# Reading a nanobody's interface with a bacterial UspA domain

The binder covers a mixed surface on a bacterial UspA domain-containing protein: helices bearing hydrophobic and polar side chains, bordered by loops.

Target sequence: MKSLNKILLNLDAAVESQHALDFAVFLAKNCSATIIAVNIVNKNVVTNLARFSDNSIAEIEVELEENGWRYLYDAEEKAKSQEARIVIIQEYGYPEQALPKLAAEYKVDMIIIGQNPQIRKDVVQGKIAEQLIEHAPCAVLVVN

Starting nanobody (VHH): EVQLVESGGGLVQAGGSLRLSCVASGITISGNIVAWYRQPPGNERDWVATIYGGLTFYADSVKGRFTVSRDNAKNTLYLQMNSLEPEDTATYYCWDDLTDIWGQGTLVTVSS

Computed backbone of the complex, before any changes:
């Protein structure tokens, strides 16, 4: 029987990401697992935001990095307050590529993501769960 | 059905303030790039402000006067408009990047 020792949790701006955090904390406590919480500075978001700013791509990246660390620190505080073990990291790239890679690198037993169930499938953000199912080396849990 | 519904428009004198609301249904906008645009009478639609997470971006013509914000619990986007000028007269639309859905618009008229 396979045990649950390490959970990779994706954290972003979406409210579903907070629901995913709550579930990851619950599992980590009850299974004595460690959460590896990652925020991915999403290159698609950087590109789309550049349409609305005179700021350089690099400046937008810095803004998203700082914003992402806020999510990670808030998650660390919540997990520690409930006595769940957590490690926080940040990556740059595309979630559908980065999450399988990180899952393999850390040898996690499960990836947890939040996803809006009404997301359009023809946009990149709507395809992330499908691509994780295809490429992840472990179980994938989607929280809505 | 996915909808964005704007409200809060009206007639206001120059120097006045209005707060616009855009209520989303059928989607959750908390993790999306969402924006306000405006269309002045007889003109094309112009970008006004964008919000993503805690980040906000503004057109030069509204910086310092307008503030975009979001209430995730109410799934609602706001535009606080202060120090209004006649040039701000337009129909204001909210827009969601992920779905490329627009609201029906709310008219703001600023009299001198």
């Amino acid at each position: 029987m396979k045990s649950l020792n390490k959970i990779l949790l994706n954290l972003d701006a979406a409210v579903e990401s907070q629901h995913a955090l709550d579930f990851a904390v619950f599992l980590a406590k009850n299974c004595s697992a460690t959460i590896i919480a990652v925020n991915i500075v999403n290159k698609n978001v950087v590109t789309n935001l550049a349409r609305f700013s005179d700021n350089s791509i690099a400046e937008i990246e810095v803004e998203l990095e700082e914003n992402g660390w806020r999510y990670l620190y808030d998650a660390e505080e919540k997990a520690k307050s409930q006595e769940a073990r957590i490690v926080i990291i940040q990556e740059y790239g595309y979630p559908e590529q980065a999450l399988p890679k990180l899952a393999a690198e850390y040898k996690v037993d499960m990836i947890i993501i939040g996803q809006n169930p009404q997301i359009r499938k023809d946009v990149v953000q709507g395809k992330i769960a499908e691509q994780l199912i295809e490429h992840a080396p472990c179980a994938v849990l989607v929280v809505n | 059905e996915v909808q964005l519904v704007e409200s809060g428009g009206g007639l206001v004198q120059a120097g006045g303030s209005l707060r616009l609301s855009c209520v989303a249904s059928g989607i959750t906008i908390s993790g999306n790039i969402v924006a306000w645009y405006r269309q002045p009478p007889g003109n094309e639609r112009d970008w006004v402000a964008t919000i993503y997470g805690g980040l906000t971006f503004y057109a030069d013509s509204v910086k310092g006067r307008f503030t975009v914000s979001r209430d995730n619990a109410k799934n609602t986007l706001y535009l606080q408009m202060n120090s209004l000028e006649p040039e701000d007269t337009a129909t204001y639309y909210c827009w969601d990047d992920l779905t490329d859905i627009w609201g029906q618009g709310t008219l703001v008229t600023v009299s001198s």

All structures and binding effects here come from computation, and none has been measured. Numbering is sequential along each chain, with no antibody scheme. Residues belong to the binder unless marked as the target's. Each design is compared with the parent sequence, the best one so far.

## G31P + L55V

G31 in CDR1 grazes target A13 and A14, while L55 in CDR2 rests on target E63 and L64. What follows from a rigid proline and a shorter branch?

Predicted affinity falls. P31 meets target A14 and V55 adds target N67, but T28 loses its backbone hydrogen bond to target N116. Proline may distort CDR1, though neither substitution is isolated here.

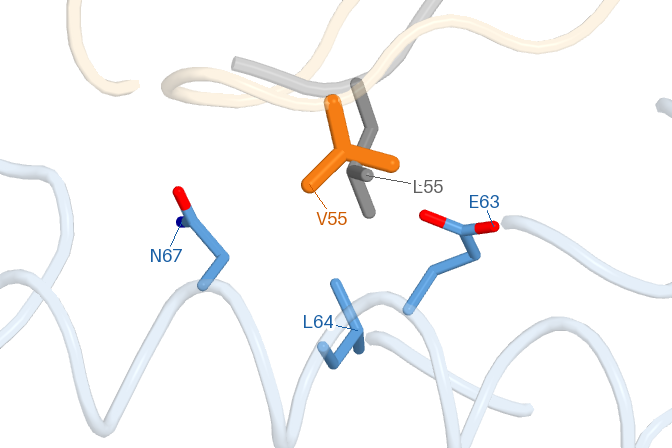
L55V beside target E63, L64 and N67, with the old side chain gray, the new one orange and target residues blue. Throughout, dashed lines are the polar contacts of just the one model drawn; the discussion ignores those that don't recur across predictions.

## S30D + Y52F

S30 in CDR1 hydrogen-bonds to the backbone of target V15, and Y52 in CDR2 lies against target A13, V45, L49 and L64. How much do their hydroxyls matter?

This design is predicted to bind much more weakly. D30 loses the hydrogen bond, the new phenylalanine misses target A13, and backbone bonds to target N116 and R120 disappear. Aspartate cannot donate as serine does, which may contribute.

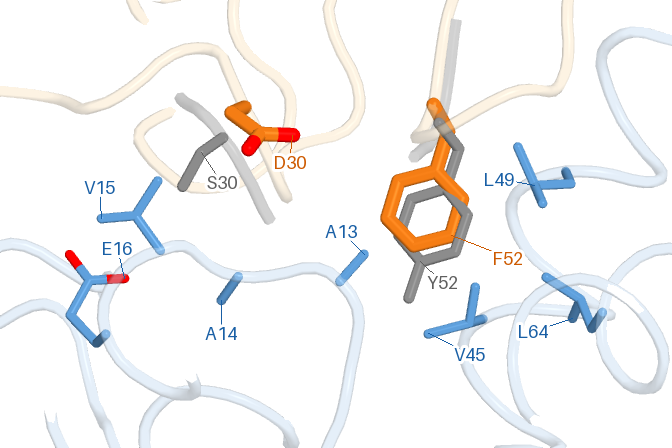
Y52F and S30D among target A13, V15, V45, L49 and L64.

## T50I + D97E

T50 in CDR2 touches target F52. D97 in CDR3 hydrogen-bonds to target N48 and forms a salt bridge with target R51. How do larger side chains fare?

Predicted binding is stronger, and this becomes the parent sequence. I50 contacts target F52 and S53, while E97 keeps the bond to target N48 and trades the salt bridge for contact with target F52. Fuller burial of that ring may explain the pair's gain.

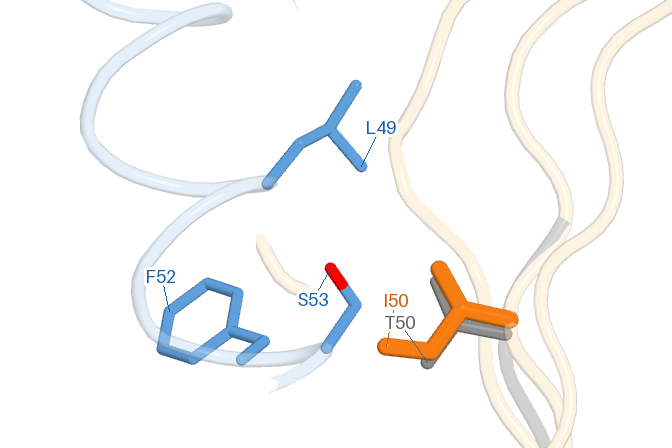
T50I near target L49, F52 and S53.

## L98F

L98 in CDR3 nestles against target I119, V123 and Q125. What does an aromatic ring do here?

Predicted affinity is about the same, so leucine stays. F98 retains target V123 and Q125 but loses target I119, suggesting that the extra bulk buys nothing.

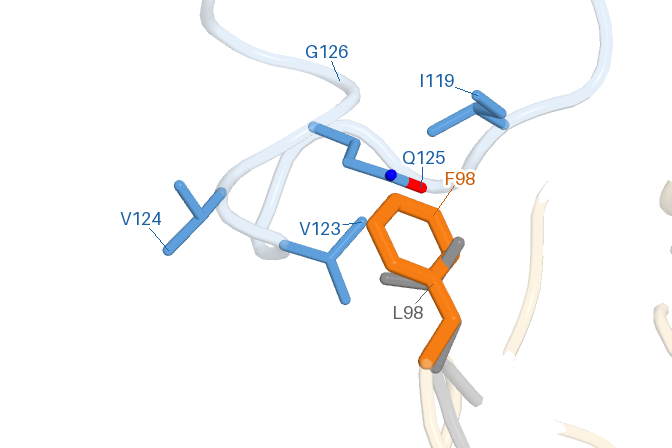
L98F with target I119, V123 and Q125.

## G26I

G26 in CDR1 only brushes target Q118. Does adding a side chain make a difference?

Predicted binding is essentially unchanged, and glycine remains. I26 also just skims target Q118, so the position probably lies too far out to matter.

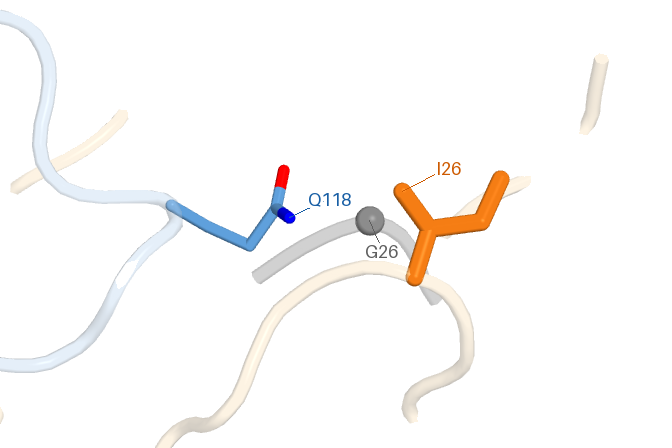
G26I next to target Q118.

## I50T + L55V

I50 contacts target F52 and S53, and L55 now touches target E63, L64 and N67. What happens when both shrink?

The design is a comparable predicted binder and is not kept. T50 has only glancing contact with target L49 and F52, while V55 preserves leucine's partners. Both substitutions could be neutral, or they could cancel.

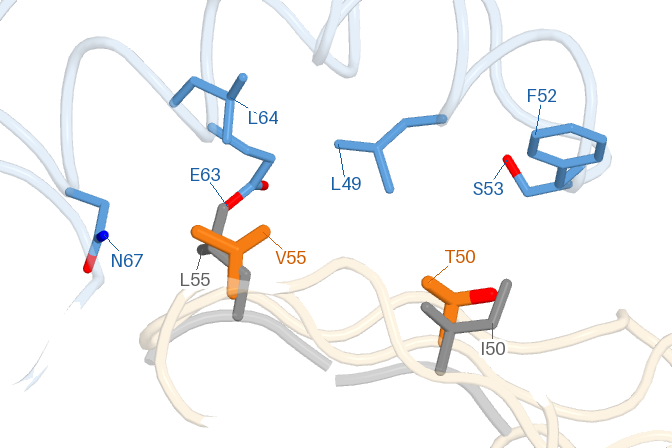
L55V and I50T with target F52, S53, E63, L64 and N67.

## L55V

L55 again starts against target E63, L64 and N67. What does valine do alone?

The design is predicted to bind more tightly and becomes the parent sequence. V55 touches the same residues, but F57 shifts from target S53 to target N55 and E63, and framework W47 gains target D54. The smaller side chain may let its neighbors settle. Since the previous design differs only at 50, isoleucine is favored over threonine there.

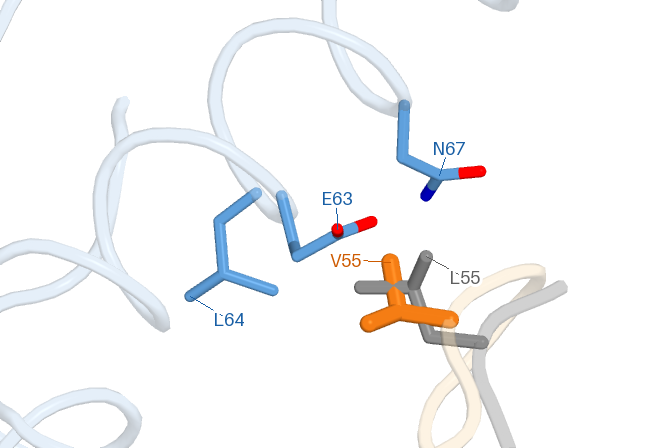
L55V against target E63, L64 and N67.

## I27S + T99N

I27 in CDR1 scarcely reaches target Q118, and T99 in CDR3 now has no consistent partner. Where do serine and asparagine lead?

Predicted affinity rises, and both enter the parent sequence. S27 hydrogen-bonds to target N116, and N99 leans on target R120. T28 gains hydrogen bonds to target E16 and N116, and the L98 backbone gains one to target R120. Polar groups seem to suit these loops, though the credit cannot be divided.

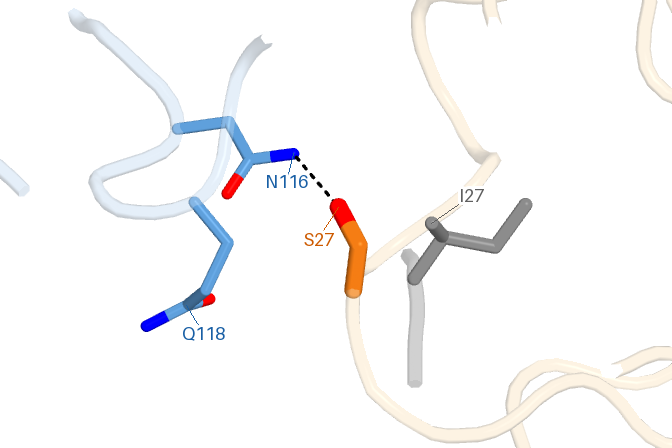
I27S near target N116 and Q118.

## S30Y + E97Y

S30 bonds to the backbone of target V15, while E97 bonds to target N48 and touches target F52. How does the interface respond to two tyrosines?

Predicted binding is far weaker. Y97 keeps both partners, but Y30 touches target V15 without the hydrogen bond, and S27 and T28 lose bonds to target N116 and E16. The ring at 30 may displace CDR1, although it is not tested alone.

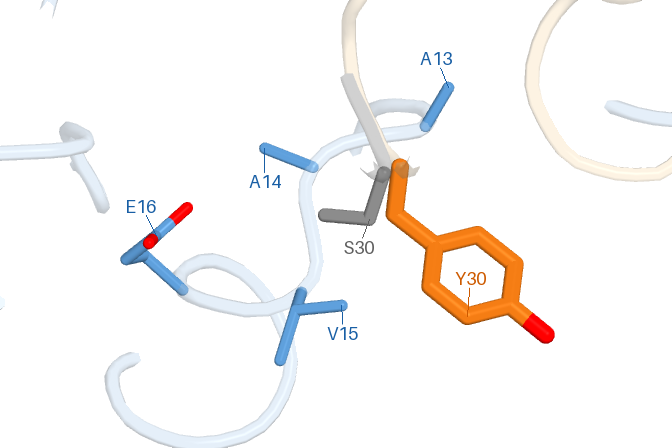
S30Y beside target A13, A14, V15 and E16.

## G31D + L98I

G31 lies lightly on target A13 and A14. L98 contacts target I119, V123 and Q125, with a backbone bond to target R120. What comes of adding a charge and moving a branch?

The result is a poorer predicted binder. I98 keeps all of leucine's contacts. D31 presses on both alanines but approaches target D12, making charge repulsion the likelier cause.

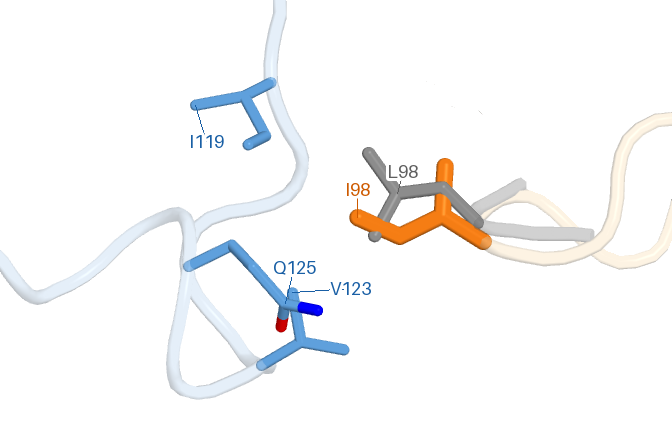
L98I with target I119, V123 and Q125.

## G53S + E97G

G53 in CDR2 grazes target A13, N67 and Y71, while E97 engages target N48 and F52. What if one gains a side chain and the other loses its own?

Predicted affinity falls steeply. S53 gains a hydrogen bond to target N67, but G97 has no lasting contact, and CDR1 loses bonds to target N116 and E16. Removing glutamate plausibly loosens the interface, though serine may share responsibility.

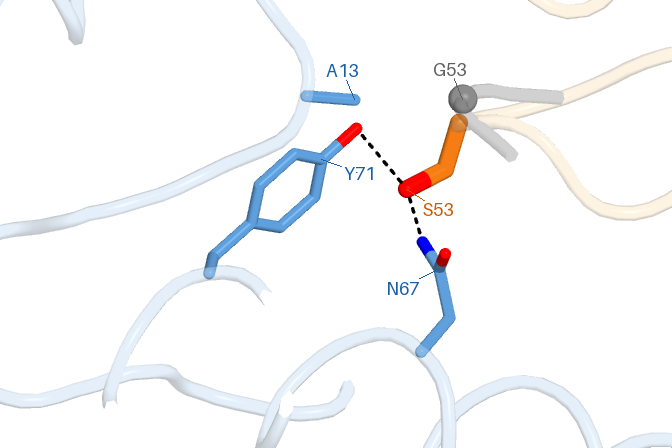
G53S near target A13, N67 and Y71.

## F57L

F57 in CDR2 spans target L49, N55, I60 and E63. How does leucine compare?

Predicted binding holds about level, and phenylalanine stays. L57 keeps only target L49 and I60, which suggests that these hydrophobic partners are the important ones.

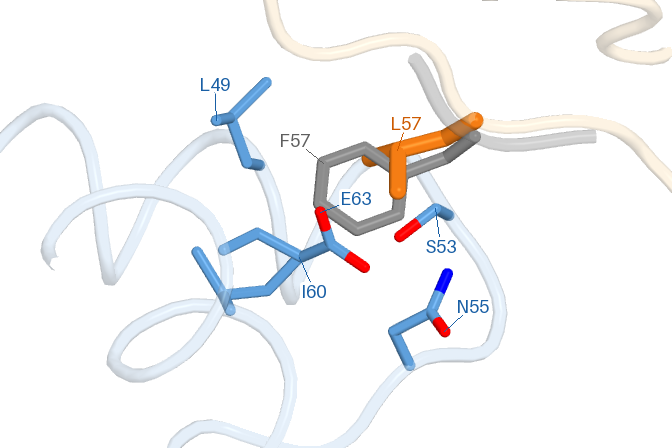
F57L among target L49, N55, I60 and E63.

## I33K + F57I

I33 in CDR1 sits on target V45 and L49, and F57 covers target L49, N55, I60 and E63. How do lysine and isoleucine fare in their place?

This is a much poorer predicted binder, and the model cannot place it reliably on the target. Burying lysine's charge against hydrophobic residues is a likely cost, but isoleucine's branching at 57 could also interfere.

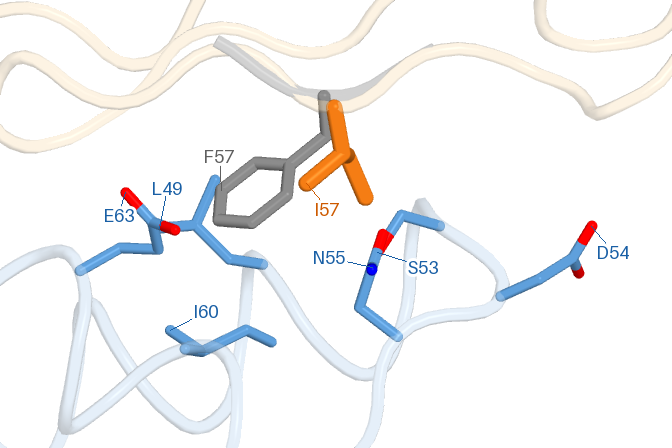
F57I, laid onto the earlier design's pose, with target L49, N55, I60 and E63.

## S27T + V55E

S27 hydrogen-bonds to target N116, and V55 rests on target E63, L64 and N67. What do an extra methyl and an acid bring?

The design is predicted to bind more weakly. T27 keeps the hydrogen bond, whereas E55 loses target L64 and sits near the like charge of target E63. Glutamate is therefore the stronger suspect.

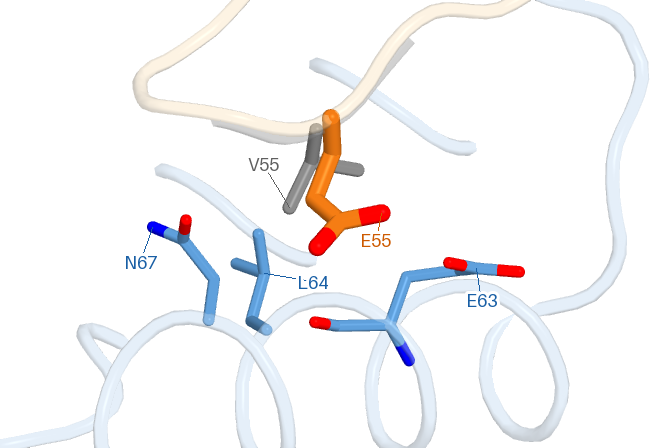
V55E beside target E63, L64 and N67.

## G31D + G54S

G31 skims target A13 and A14, and the backbone of G54 in CDR2 bonds to target N67. What happens when both glycines acquire polar side chains?

Predicted binding is weaker. S54 hydrogen-bonds to target N67 and R70, but D31 again approaches target D12. Both designs containing D31 lose ground, consistent with repulsion, although neither isolates it.

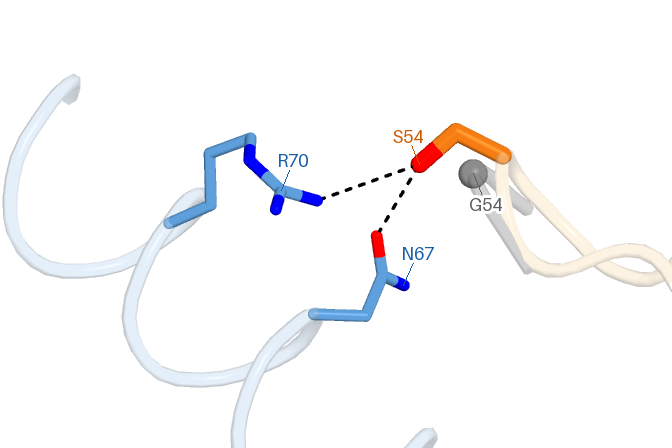
G54S with target N67 and R70.

## S27I + N99S

S27 bonds to target N116, and N99 lies against target R120. What is the effect of restoring isoleucine and shortening asparagine?

Predicted affinity falls. I27 cannot make serine's hydrogen bond, S99 hardly reaches target R120, and T28 loses its bond to target E16. Looser contact at either edge could be responsible.

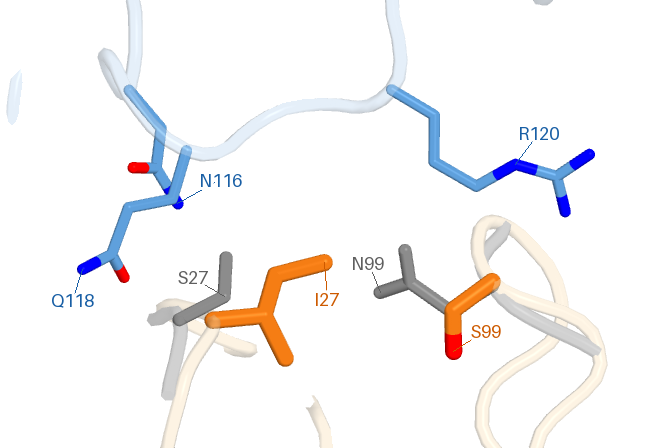
S27I and N99S near target N116, Q118 and R120.

## Y52I

Y52 reaches target A13, V45, L49 and L64. How does an aliphatic side chain serve this hydrophobic patch?

Predicted affinity falls sharply, and no reliable bound arrangement emerges. Isoleucine probably lacks the reach and flat face to span the patch. The phenylalanine design also fared badly, though with a second substitution, so tyrosine's hydroxyl may matter too.

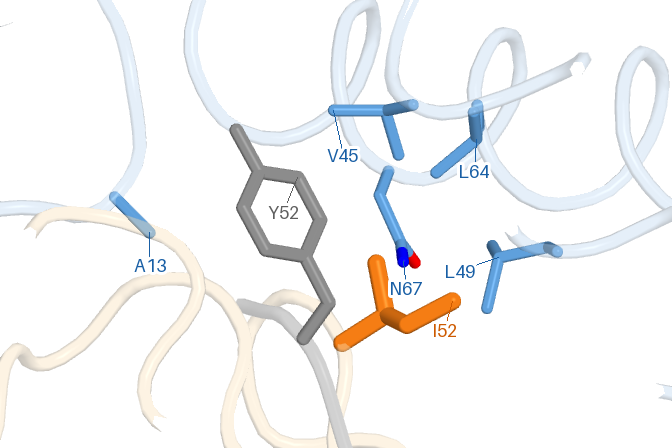
Y52I among target A13, V45, L49 and L64.

## T28D

T28 in CDR1 hydrogen-bonds to target E16 and N116, and its backbone also bonds to the latter. What does a negative charge do here?

Predicted binding changes little, and threonine stays. D28 keeps only the backbone bond and lies near the like charge of target E16. The contacts do not explain this tolerance.

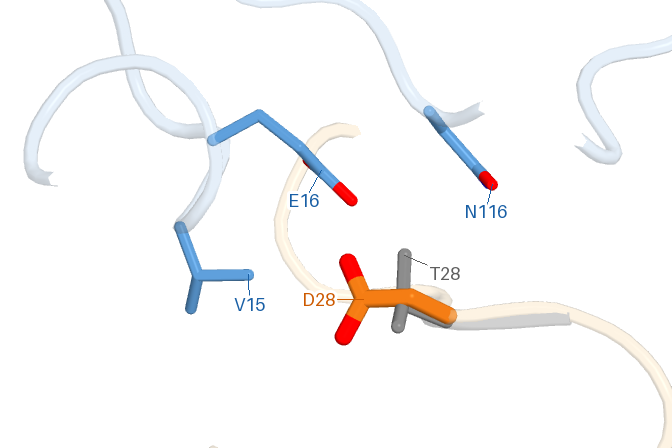
T28D near target V15, E16 and N116.

## What this target wants from a binder

The best design carries I27S + T50I + L55V + D97E + T99N. It is predicted to bind much more tightly than the starting nanobody, with a confidently modelled interface.

Final sequence: EVQLVESGGGLVQAGGSLRLSCVASGSTISGNIVAWYRQPPGNERDWVAIIYGGVTFYADSVKGRFTVSRDNAKNTLYLQMNSLEPEDTATYYCWDELNDIWGQGTLVTVSS

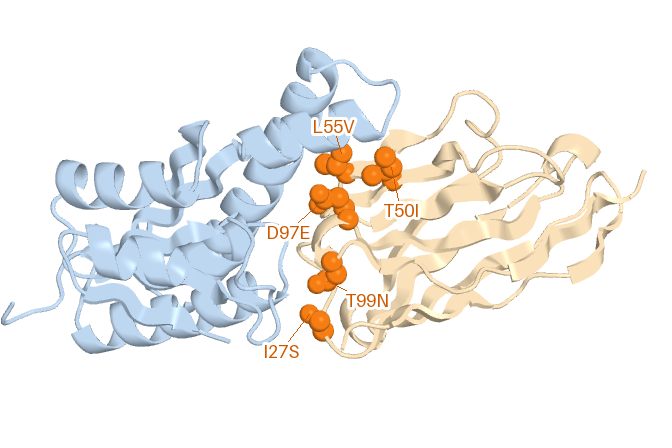
The final complex, with the target pale blue, the binder pale orange and side chains that differ from the start as orange spheres.

The predictions favor a hydrophobic center. Tyrosine at 52 has strong support, spanning target A13, V45, L49 and L64, with I33 alongside. I50, framework-adjacent W95 and E97 surround target F52, and E97 also hydrogen-bonds to target N48. Position 55 prefers compact valine, while 57 accepts phenylalanine or leucine, and 98 leucine or phenylalanine.

At the edges, the predictions favor polar side chains: a small hydroxyl at 27 for target N116, serine at 30 for the backbone of target V15, and asparagine at 99 against target R120. Positions 26 and 28 tolerate the substitutions tried.

They argue against replacing Y52 with isoleucine. More tentatively, since these substitutions came in pairs, they discourage acids at 31 and 55 near target D12 and E63, proline at 31, lysine at 33, aspartate or tyrosine at 30, and glycine at 97.